# Design review: a minibinder for archaeal 6-pyruvoyl tetrahydrobiopterin synthase

The target is 6-pyruvoyl tetrahydrobiopterin synthase (QueD/PTPS family) from Archaea, possibly a single domain of it. The binder is an 89-residue minibinder. Every structure and effect below comes from a structure prediction model, not from measurement, and real binding may differ.

Target sequence: MGATALLSPRGCPTVFRIERDYTVEAARRLPLLPAEHPCHRLHGHRFTVTLAIEGDAANEQQWVADYYDVDTAYEAGVGSLIDHNYLNDVAGLENPTTEVLARWVFERLEPALPGLVEVIVAEENDTRCVYRPG

Starting design: RQEVVIPEINARIVLDGDDATLTYDGQEQEAESISGSSYRAKDDPPDEDLFAFSLYRIDDDEVELTLFIFDGETGSFISAITARAELQQ

Predicted complex (target, then binder):
Amino acid sequence: MGATALLSPRGCPTVFRIERDYTVEAARRLPLLPAEHPCHRLHGHRFTVTLAIEGDAANEQQWVADYYDVDTAYEAGVGSLIDHNYLNDVAGLENPTTEVLARWVFERLEPALPGLVEVIVAEENDTRCVYRPG
Amino acid sequence: RQEVVIPEINARIVLDGDDATLTYDGQEQEAESISGSSYRAKDDPPDEDLFAFSLYRIDDDEVELTLFIFDGETGSFISAITARAELQQ
């Protein structure tokens, strides 16, 4: 059974998943919540954003992706917009729940990161939201 | 009752359970923890800058403050500042 860079569901198994974590410190409001909800009012928040990339590493370098390329794409497309910033001013993050953020990150990075399969947004209190396109 | 002094930016936070008092740039603001390291302002006073912050516990004695500053007149985000400090009794 061989693996190749070109895969189909039945004949070309995906062997490896790599994950890369990024810390985000951001301020936000959740304006669609009731006014008495704790998160409706402005608050600071620490998130971990995880990019999950899959591939068979059937290339000359024998890796799924170069982490340098992943970091570069993340900073240019995501980190520069949300880290140390107010999320609600970013287009598409006007109601920035972890679900909205996870989907937003995925959609921004997918063109630059072939093999991206999931984005995970975790909050410090052990909650995680996983976005996987349908 | 605990205290965080951040001399690099002339900030101080006094922690009392879930309540916090932030002093920064000559202003004092009451805040409260909403989960873990996440803090919100208890009030939205007119004509004063508004602050939100994250206070992340690195270990028993060290914290990392990220302070988010909003213009009190316009409501616009100004900047964020991160600094490390010692948590004191």

## The starting design and how it sat

The starting design laid several strands against one face of the target. At one edge, binder Ile34 packed on target Pro38, Cys39 and His43, and binder Tyr39 paired backbone to backbone with target Gly44. Next to them, binder Ser37 hydrogen-bonded to target Glu124, and binder Ser38 to target His45 and the backbone of target Gly44.

Further along, binder Phe68 and Phe70 covered target Ala27 and its surroundings, while binder Phe77 lay on target Asn85 and Tyr86. Charge was less tidy. Binder Arg40 sat near target Arg41, and binder Glu64 bridged to target Arg46 while lying close to target Glu25.

Each mutant below was built on the running best, meaning the best design up to that point.

## A41T/S54T

The A41T/S54T change was predicted to help binding, and this mutant became the running best. Ala41, on an interface strand, had only grazed target Arg41 and Leu42; Thr41 paired backbone to backbone with Leu42. On the neighboring strand, Ser54 had hydrogen-bonded to target Glu25. Thr54 kept that bond and also packed on target Gly44 and His45, perhaps because threonine carries an extra methyl group. Binder Glu64 lost its salt bridge to target Arg46. The two mutations came together, so neither can take the credit alone.

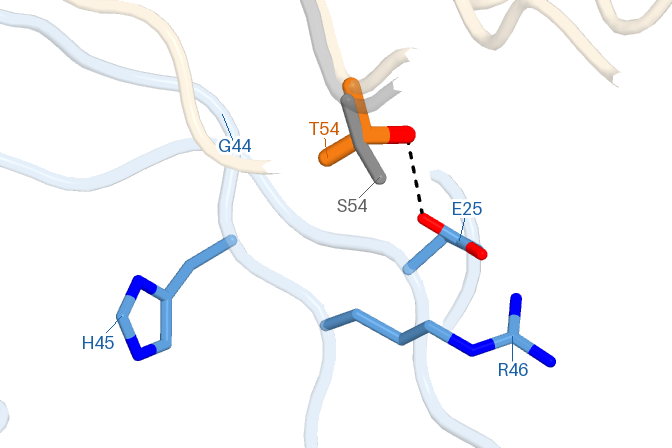
Close-up of S54T, with the old side chain in gray, the new one in orange and target residues Glu25, Gly44, His45 and Arg46 in blue. These views use one predicted model apiece and draw its polar contacts as dashes; the text counts only contacts that most of the models share.

## G36Y/L50H/F77I

In the G36Y/L50H/F77I variant, the modelled interaction with the target was weakened, and the running best stayed as it was. All three positions are in loops. Tyr36 gained a backbone hydrogen bond to target Glu124, where Gly36 had made only slight contact. Ile77 still packed on target Asn85 and Tyr86, as Phe77 had. Leu50 had packed on target Leu42, but His50 hardly reached it. Swapping a greasy side chain for a more polar one beside a leucine may have contributed, though the three mutations were not separated.

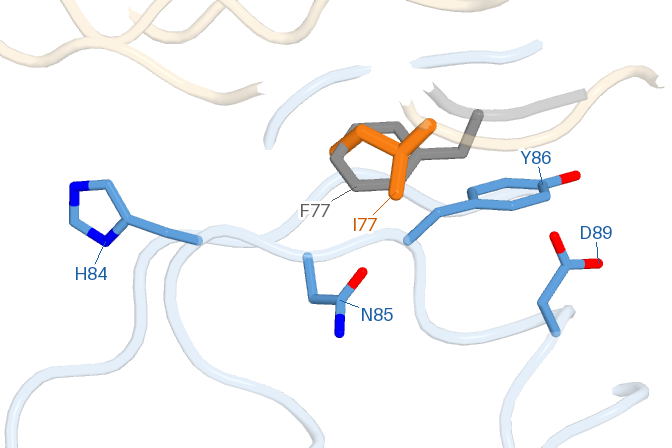
Close-up of F77I beside target residues His84, Asn85, Tyr86 and Asp89.

## Y39R/K42D/T66I

When Y39R/K42D/T66I was introduced into the running best, predicted binding to the target declined, and the mutant was not carried forward. Tyr39 had paired with the backbone of target Gly44; Arg39 lost that pairing and only brushed target His43. Asp42, like Lys42, made little contact with target Arg41 despite its opposite charge. Ile66 kept the packing on target Glu25 and added target His84. Elsewhere, binder Ile34 lost its contact with His43, and Ser38 its hydrogen bond to His45. The disturbed strand edge may account for the decline, but the mutant cannot show which mutation was responsible.

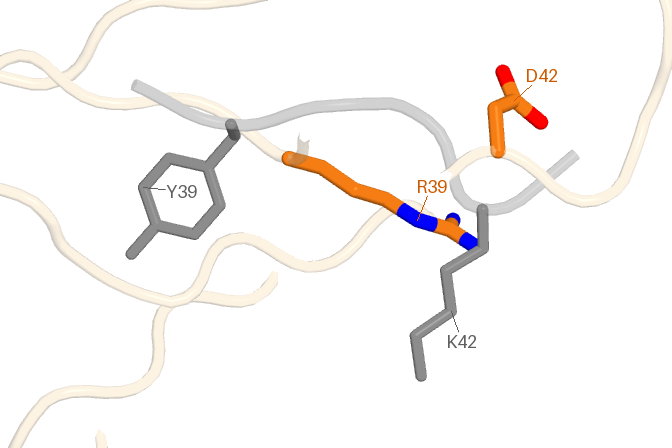
Close-up of Y39R and K42D, where no target residue is close enough to be drawn.

## Y56E/T66H

Carrying Y56E/T66H, the binder was expected to attach to the target less firmly, so the running best was kept. Tyr56 had packed on target Arg46. Glu56 kept that contact and formed a salt bridge with the arginine, but it also brought a negative charge close to target Glu25. His66 still packed on Glu25 and gained a hydrogen bond to target His84. Repulsion between Glu56 and Glu25 may have offset the new salt bridge, although T66H could also have played a part.

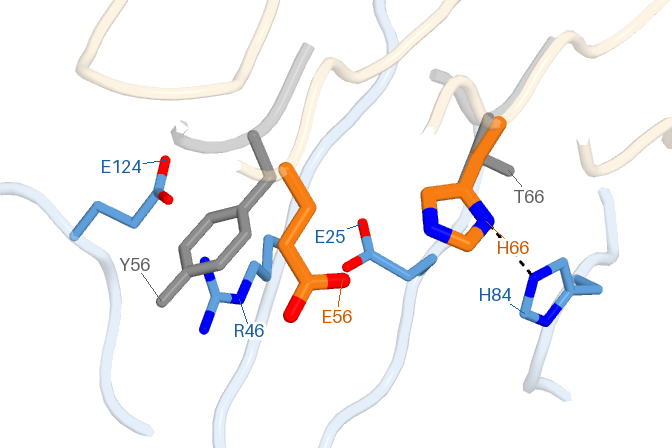
Close-up of Y56E and T66H beside target residues Glu25, Arg46, His84 and Glu124.

## Y39L/E64A

With Y39L/E64A in place, predicted binding fell by a large margin, and the running best did not change. Leu39 lost the backbone pairing with target Gly44 and merely grazed that residue. Ala64 had no steady contact, whereas Glu64 had sat near the like-charged target Glu25. Binder Ser38 lost its hydrogen bonds to His45 and to the backbone of Gly44, and binder Ile34 lost His43. Removing a like charge would not be expected to hurt by itself, so the contacts point toward position 39, without proving it.

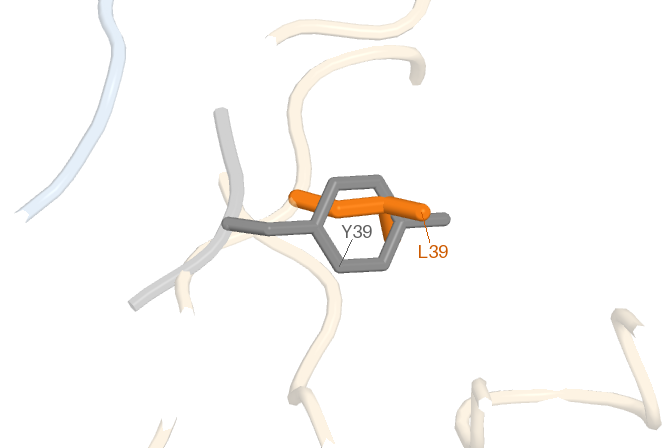
Close-up of Y39L, where no target residue is close enough to be drawn.

## I6V/D43Q

The I6V/D43Q change was predicted to help binding, and this mutant became the running best. Position 6 had no steady target contact before or after. Gln43, in a loop, stayed as marginal to target Arg41 as Asp43 had been. The visible changes were nearby: binder Thr41 now packed on target Leu42, and binder Asp44 formed a salt bridge with Arg41, while binder Ser38 stopped packing on His45. These contacts do not settle why the prediction improved.

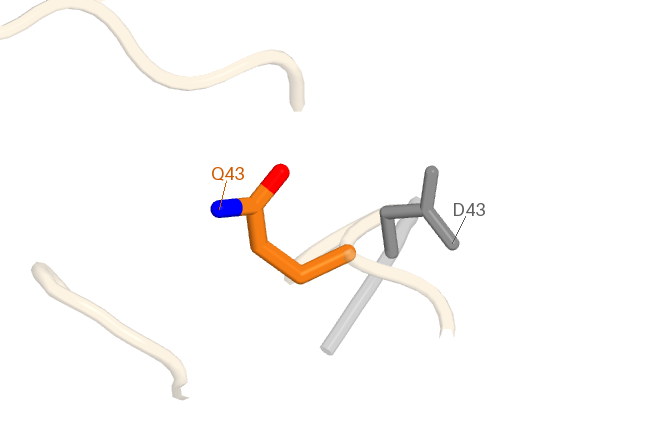
Close-up of D43Q, where no target residue is close enough to be drawn.

## Y39F/T54N/F77L

In the Y39F/T54N/F77L variant, the modelled interaction with the target was greatly weakened, and the mutant was dropped. The direct contacts looked sound. Phe39 kept the backbone pairing with target Gly44. Asn54 kept its contacts with Glu25, Gly44 and His45, and its side chain added a hydrogen bond to the backbone of His45. Leu77 still packed on Asn85 and Tyr86. The losses were binder Thr41's packing on Leu42 and binder Asp44's salt bridge to Arg41. They do not obviously explain so large a drop.

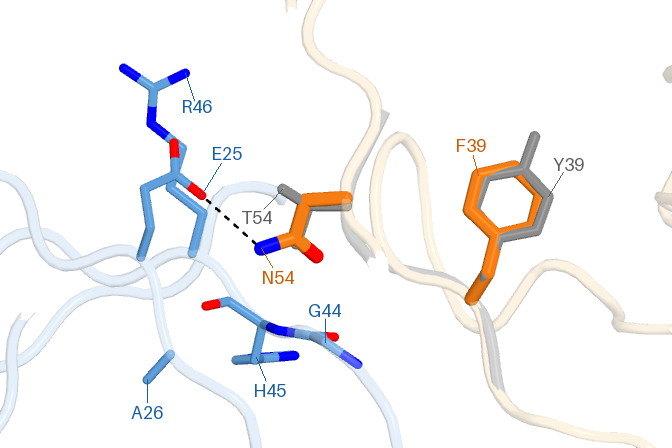
Close-up of T54N and Y39F beside target residues Glu25, Ala26, Gly44, His45 and Arg46.

## Y39S/F51V

When Y39S/F51V was introduced into the running best, predicted binding to the target declined sharply, and the running best stood. Ser39 still paired with the backbone of target Gly44, and Val51 touched target Leu42 as lightly as Phe51 had. Binder Ile34 lost His43, Ser37 lost its backbone hydrogen bond to Glu124, and Asp44 lost its salt bridge to Arg41, although binder Glu32 formed a new one there. Since the pairing survived, the tyrosine side chain itself may matter at position 39, with F51V as a possible contributor.

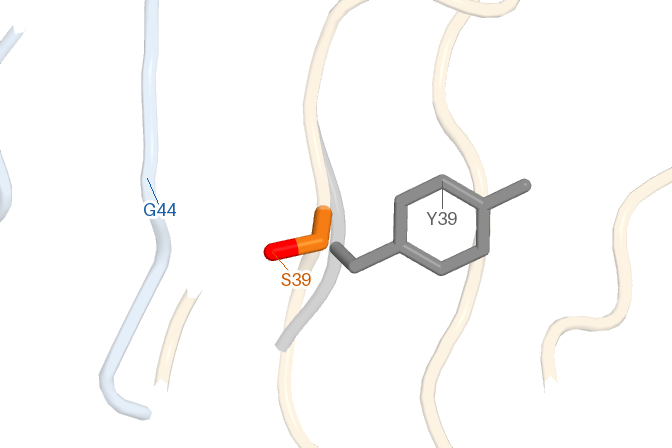
Close-up of Y39S beside target residue Gly44.

## Y56W/E64H

Carrying Y56W/E64H, the binder was expected to attach to the target less firmly, and the mutant was not kept. Trp56 held the packing on target Arg46 and gained a hydrogen bond to target Glu25. His64 made only slight contact with Glu25, removing the like charge that Glu64 had placed there. Binder Ser38, however, gave up its hydrogen bonds to His45 and the backbone of Gly44 for one to the backbone of Arg46. That rearrangement may have outweighed the local gains.

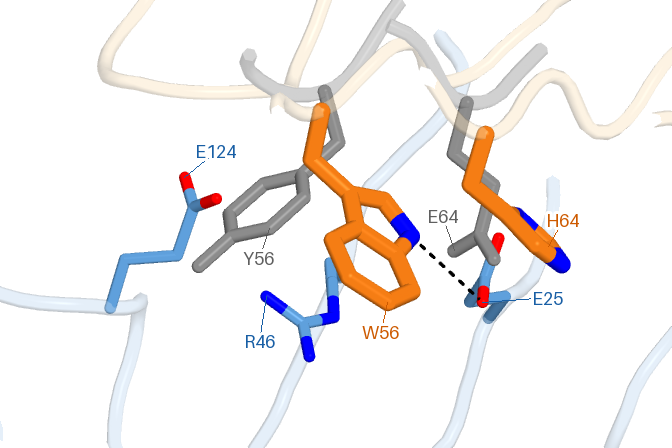
Close-up of Y56W and E64H beside target residues Glu25, Arg46 and Glu124.

## F68Y/A80Q

With F68Y/A80Q in place, predicted binding fell, and the running best was retained. Phe68 had packed on target Glu25, Ala26, Ala27 and His84. The Tyr68 side chain formed hydrogen bonds to the backbone of Glu25 and Ala26 and packed on Ala26, Ala27, His84 and Asn85. Gln80 still packed on His84, as Ala80 had, but binder Thr66 lost its packing on Glu25. Placing a polar hydroxyl near the two alanines may have cost more than its hydrogen bonds returned, though A80Q was not tested apart.

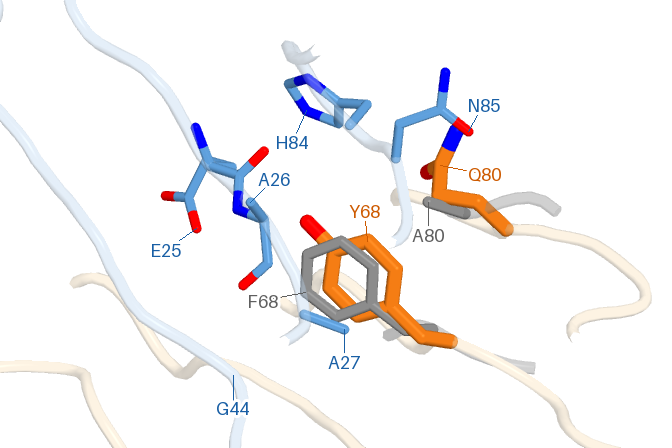
Close-up of F68Y and A80Q beside target residues Glu25, Ala26, Ala27, Gly44, His84 and Asn85.

## K42E/D44E

The K42E/D44E change was predicted to be neutral for binding, and the running best was left in place. Both loop residues lie near target Arg41. Glu42 made as little contact with it as Lys42 had. Glu44 lost the salt bridge that Asp44 had formed, despite keeping the same charge. That bridge may have been worth little, or the removal of lysine's positive charge near Arg41 may have made up for it.

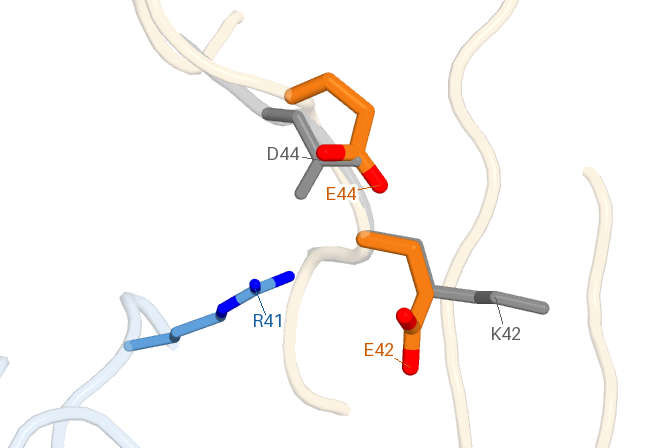
Close-up of K42E and D44E beside target residue Arg41.

## T41Y/T66H/A80Q

In the T41Y/T66H/A80Q variant, the modelled interaction with the target was greatly weakened, and the mutant was set aside. Thr41 had made backbone hydrogen bonds to target Arg41 and Leu42 and packed on Leu42. Tyr41 lost all of these and packed on His43 instead. His66 still packed on Glu25, and Gln80 on His84. Binder Ile34 also lost His43, and Ser37 both of its hydrogen bonds to Glu124. The much bulkier tyrosine may have pushed the strand edge out of place, though it did not act alone.

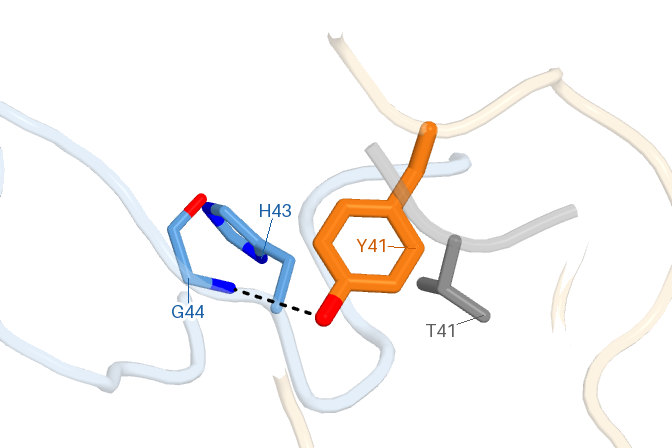
Close-up of T41Y, with the old binder laid onto the new pose, beside target residues His43 and Gly44.

## R40M/E48P/I81T

When R40M/E48P/I81T was introduced into the running best, predicted binding to the target improved, and the mutant became the running best. Arg40 had packed on target Pro38 while holding its positive charge near target Arg41. Met40 kept Pro38 and packed on Arg41 as well. Positions 48 and 81 had no steady target contact before or after, and binder Ile34 gained Cys39. Relief of the clash between like charges is a plausible reason, but the other two mutations could have helped indirectly.

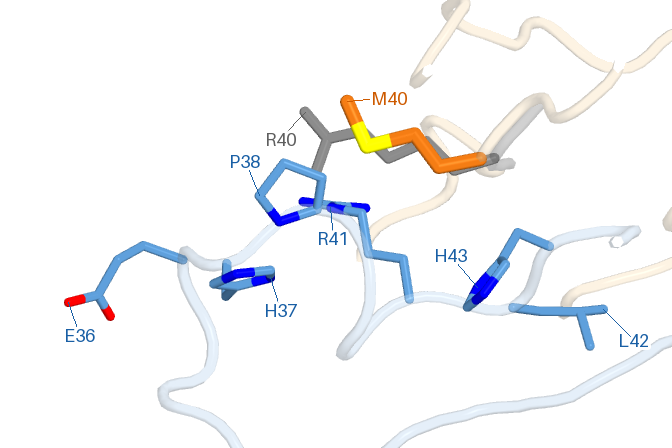
Close-up of R40M beside target residues Glu36, His37, Pro38, Arg41, Leu42 and His43.

## S37A/S38L/F70L

Carrying S37A/S38L/F70L, the binder was expected to attach to the target far less firmly, and the running best did not change. Ala37 lost both hydrogen bonds to target Glu124. Leu38 packed on His45 but lost the hydrogen bonds Ser38 had made to that residue and to the backbone of Gly44. Leu70 kept target Leu42 and Tyr86 but not Ala27. The backbone pairings of binder Tyr39 and Thr41 disappeared too. Loss of the two serines' polar groups may have been costly, but the mutant does not separate them from F70L.

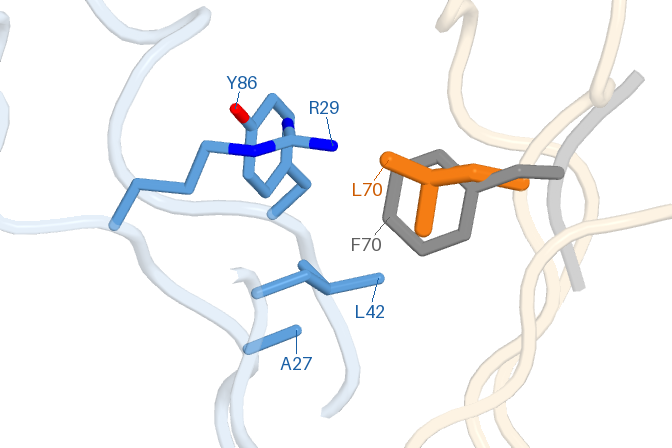
Close-up of F70L beside target residues Ala27, Arg29, Leu42 and Tyr86.

## I34T/T41N/T66H

With I34T/T41N/T66H in place, predicted binding fell by a large margin, and the mutant was not adopted. Ile34 had packed on target Pro38, Cys39 and His43; Thr34 held no steady contact. Asn41 kept the backbone pairing with Leu42 but lost the backbone hydrogen bond to Arg41 and the packing on Leu42. His66 gained a hydrogen bond to His84 and gave up packing on it. The smaller, more polar Thr34 was probably a poor substitute for isoleucine, although the three effects remain mixed.

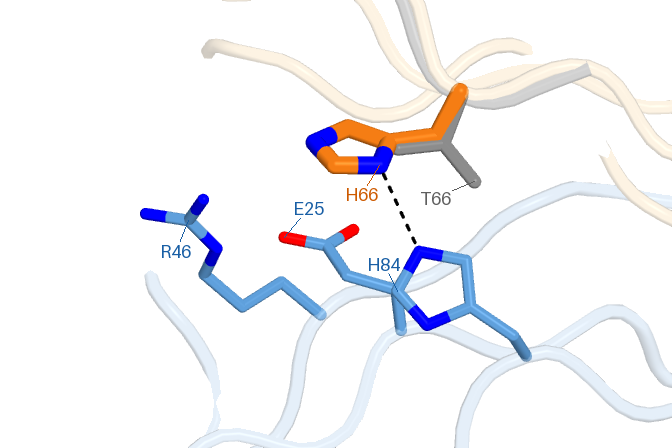
Close-up of T66H beside target residues Glu25, Arg46 and His84.

## I34L/D49Q

The I34L/D49Q change was predicted to hurt binding, so the running best was kept. Leu34 still packed on target Cys39 and His43 but lost Pro38. In the loop, Gln49 kept its packing on target Leu42 but lost Asp49's salt bridge to target Arg29, as expected for a side chain without charge. Either loss could have contributed.

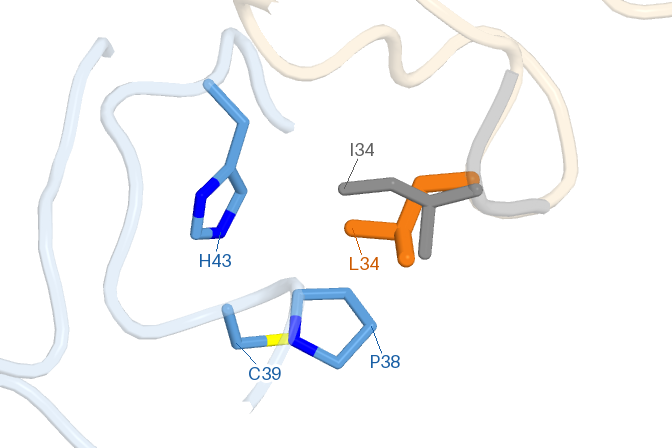
Close-up of I34L beside target residues Pro38, Cys39 and His43.

## S33L/M40T

In the S33L/M40T variant, the modelled interaction with the target was preserved, and the running best stayed in place. Position 33 had no steady target contact with either residue. Thr40 lost Met40's packing on target Arg41 but still packed on Pro38, and its side chain hydrogen-bonded to the Pro38 backbone. That new bond may have balanced the lost packing.

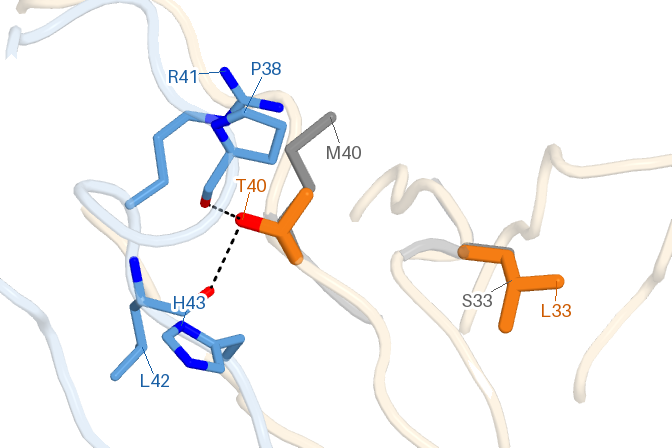
Close-up of M40T and S33L beside target residues Pro38, Arg41, Leu42 and His43.

## F70A/F77M

When F70A/F77M was introduced into the running best, predicted binding to the target declined sharply, and the mutant was rejected. Phe70 had packed on target Ala27, Leu42 and Tyr86; Ala70 only grazed Leu42. Met77 kept Tyr86 but lost Asn85. Binder Thr41 also lost its pairing with Leu42 and its packing there. The small alanine probably left much of the surface around Phe70 uncovered, though F77M may have added to the loss.

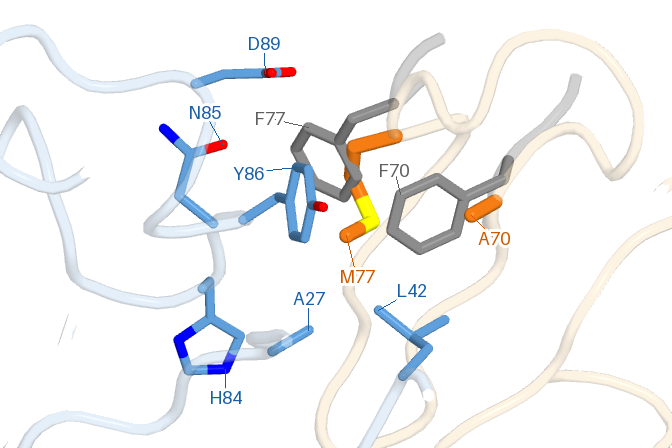
Close-up of F77M and F70A beside target residues Ala27, Leu42, His84, Asn85, Tyr86 and Asp89.

## The final design

The best design overall was the R40M/E48P/I81T mutant, which also carried A41T/S54T and I6V/D43Q. It was predicted to bind far better than the starting design, with a confidently modelled interface.

Final design: RQEVVVPEINARIVLDGDDATLTYDGQEQEAESISGSSYMTKQDPPDPDLFAFTLYRIDDDEVELTLFIFDGETGSFISATTARAELQQ

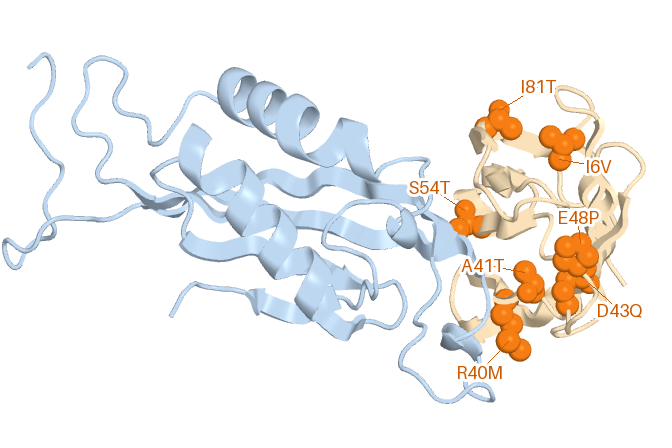
The whole final complex, with the target in pale blue, the binder in pale orange and the side chains that differ from the start as orange spheres.

## What this target wants from a binder

The predictions favor a well-ordered strand edge against target residues 38 to 45. Position 34 wants a greasy side chain, and isoleucine did better than the mutants carrying leucine or threonine. Serines at 37 and 38 supply hydrogen bonds to Glu124, His45 and the Gly44 backbone. Tyrosine is the safest choice at 39: arginine, leucine, phenylalanine and serine all appeared in weaker mutants, even where the backbone pairing survived. Threonine suits 41, while tyrosine and asparagine came with large losses.

Near target Arg41, position 40 favors an uncharged side chain that packs on Pro38. Methionine and threonine were predicted to serve about equally well, and arginine is best avoided. The salt bridge from Asp44 looks optional. Asp49, which pairs with Arg29, seems worth keeping, though its replacement was tested only alongside I34L.

Across the rest of the face, the predictions favor aromatic side chains: phenylalanine at 68, 70 and 77, and tyrosine at 56. Threonine at 54 reaches Glu25, Gly44 and His45 together. Threonine at 66 and alanine at 80 are also sensible defaults, but their replacements were always tested in company, so the evidence there is weak.

The main things to avoid are positive charge beside Arg41, added negative charge beside Glu25, and small side chains where Phe70 covers the surface. An extra hydrogen bond is not enough to justify a mutation, since several weaker mutants gained one while disturbing contacts elsewhere.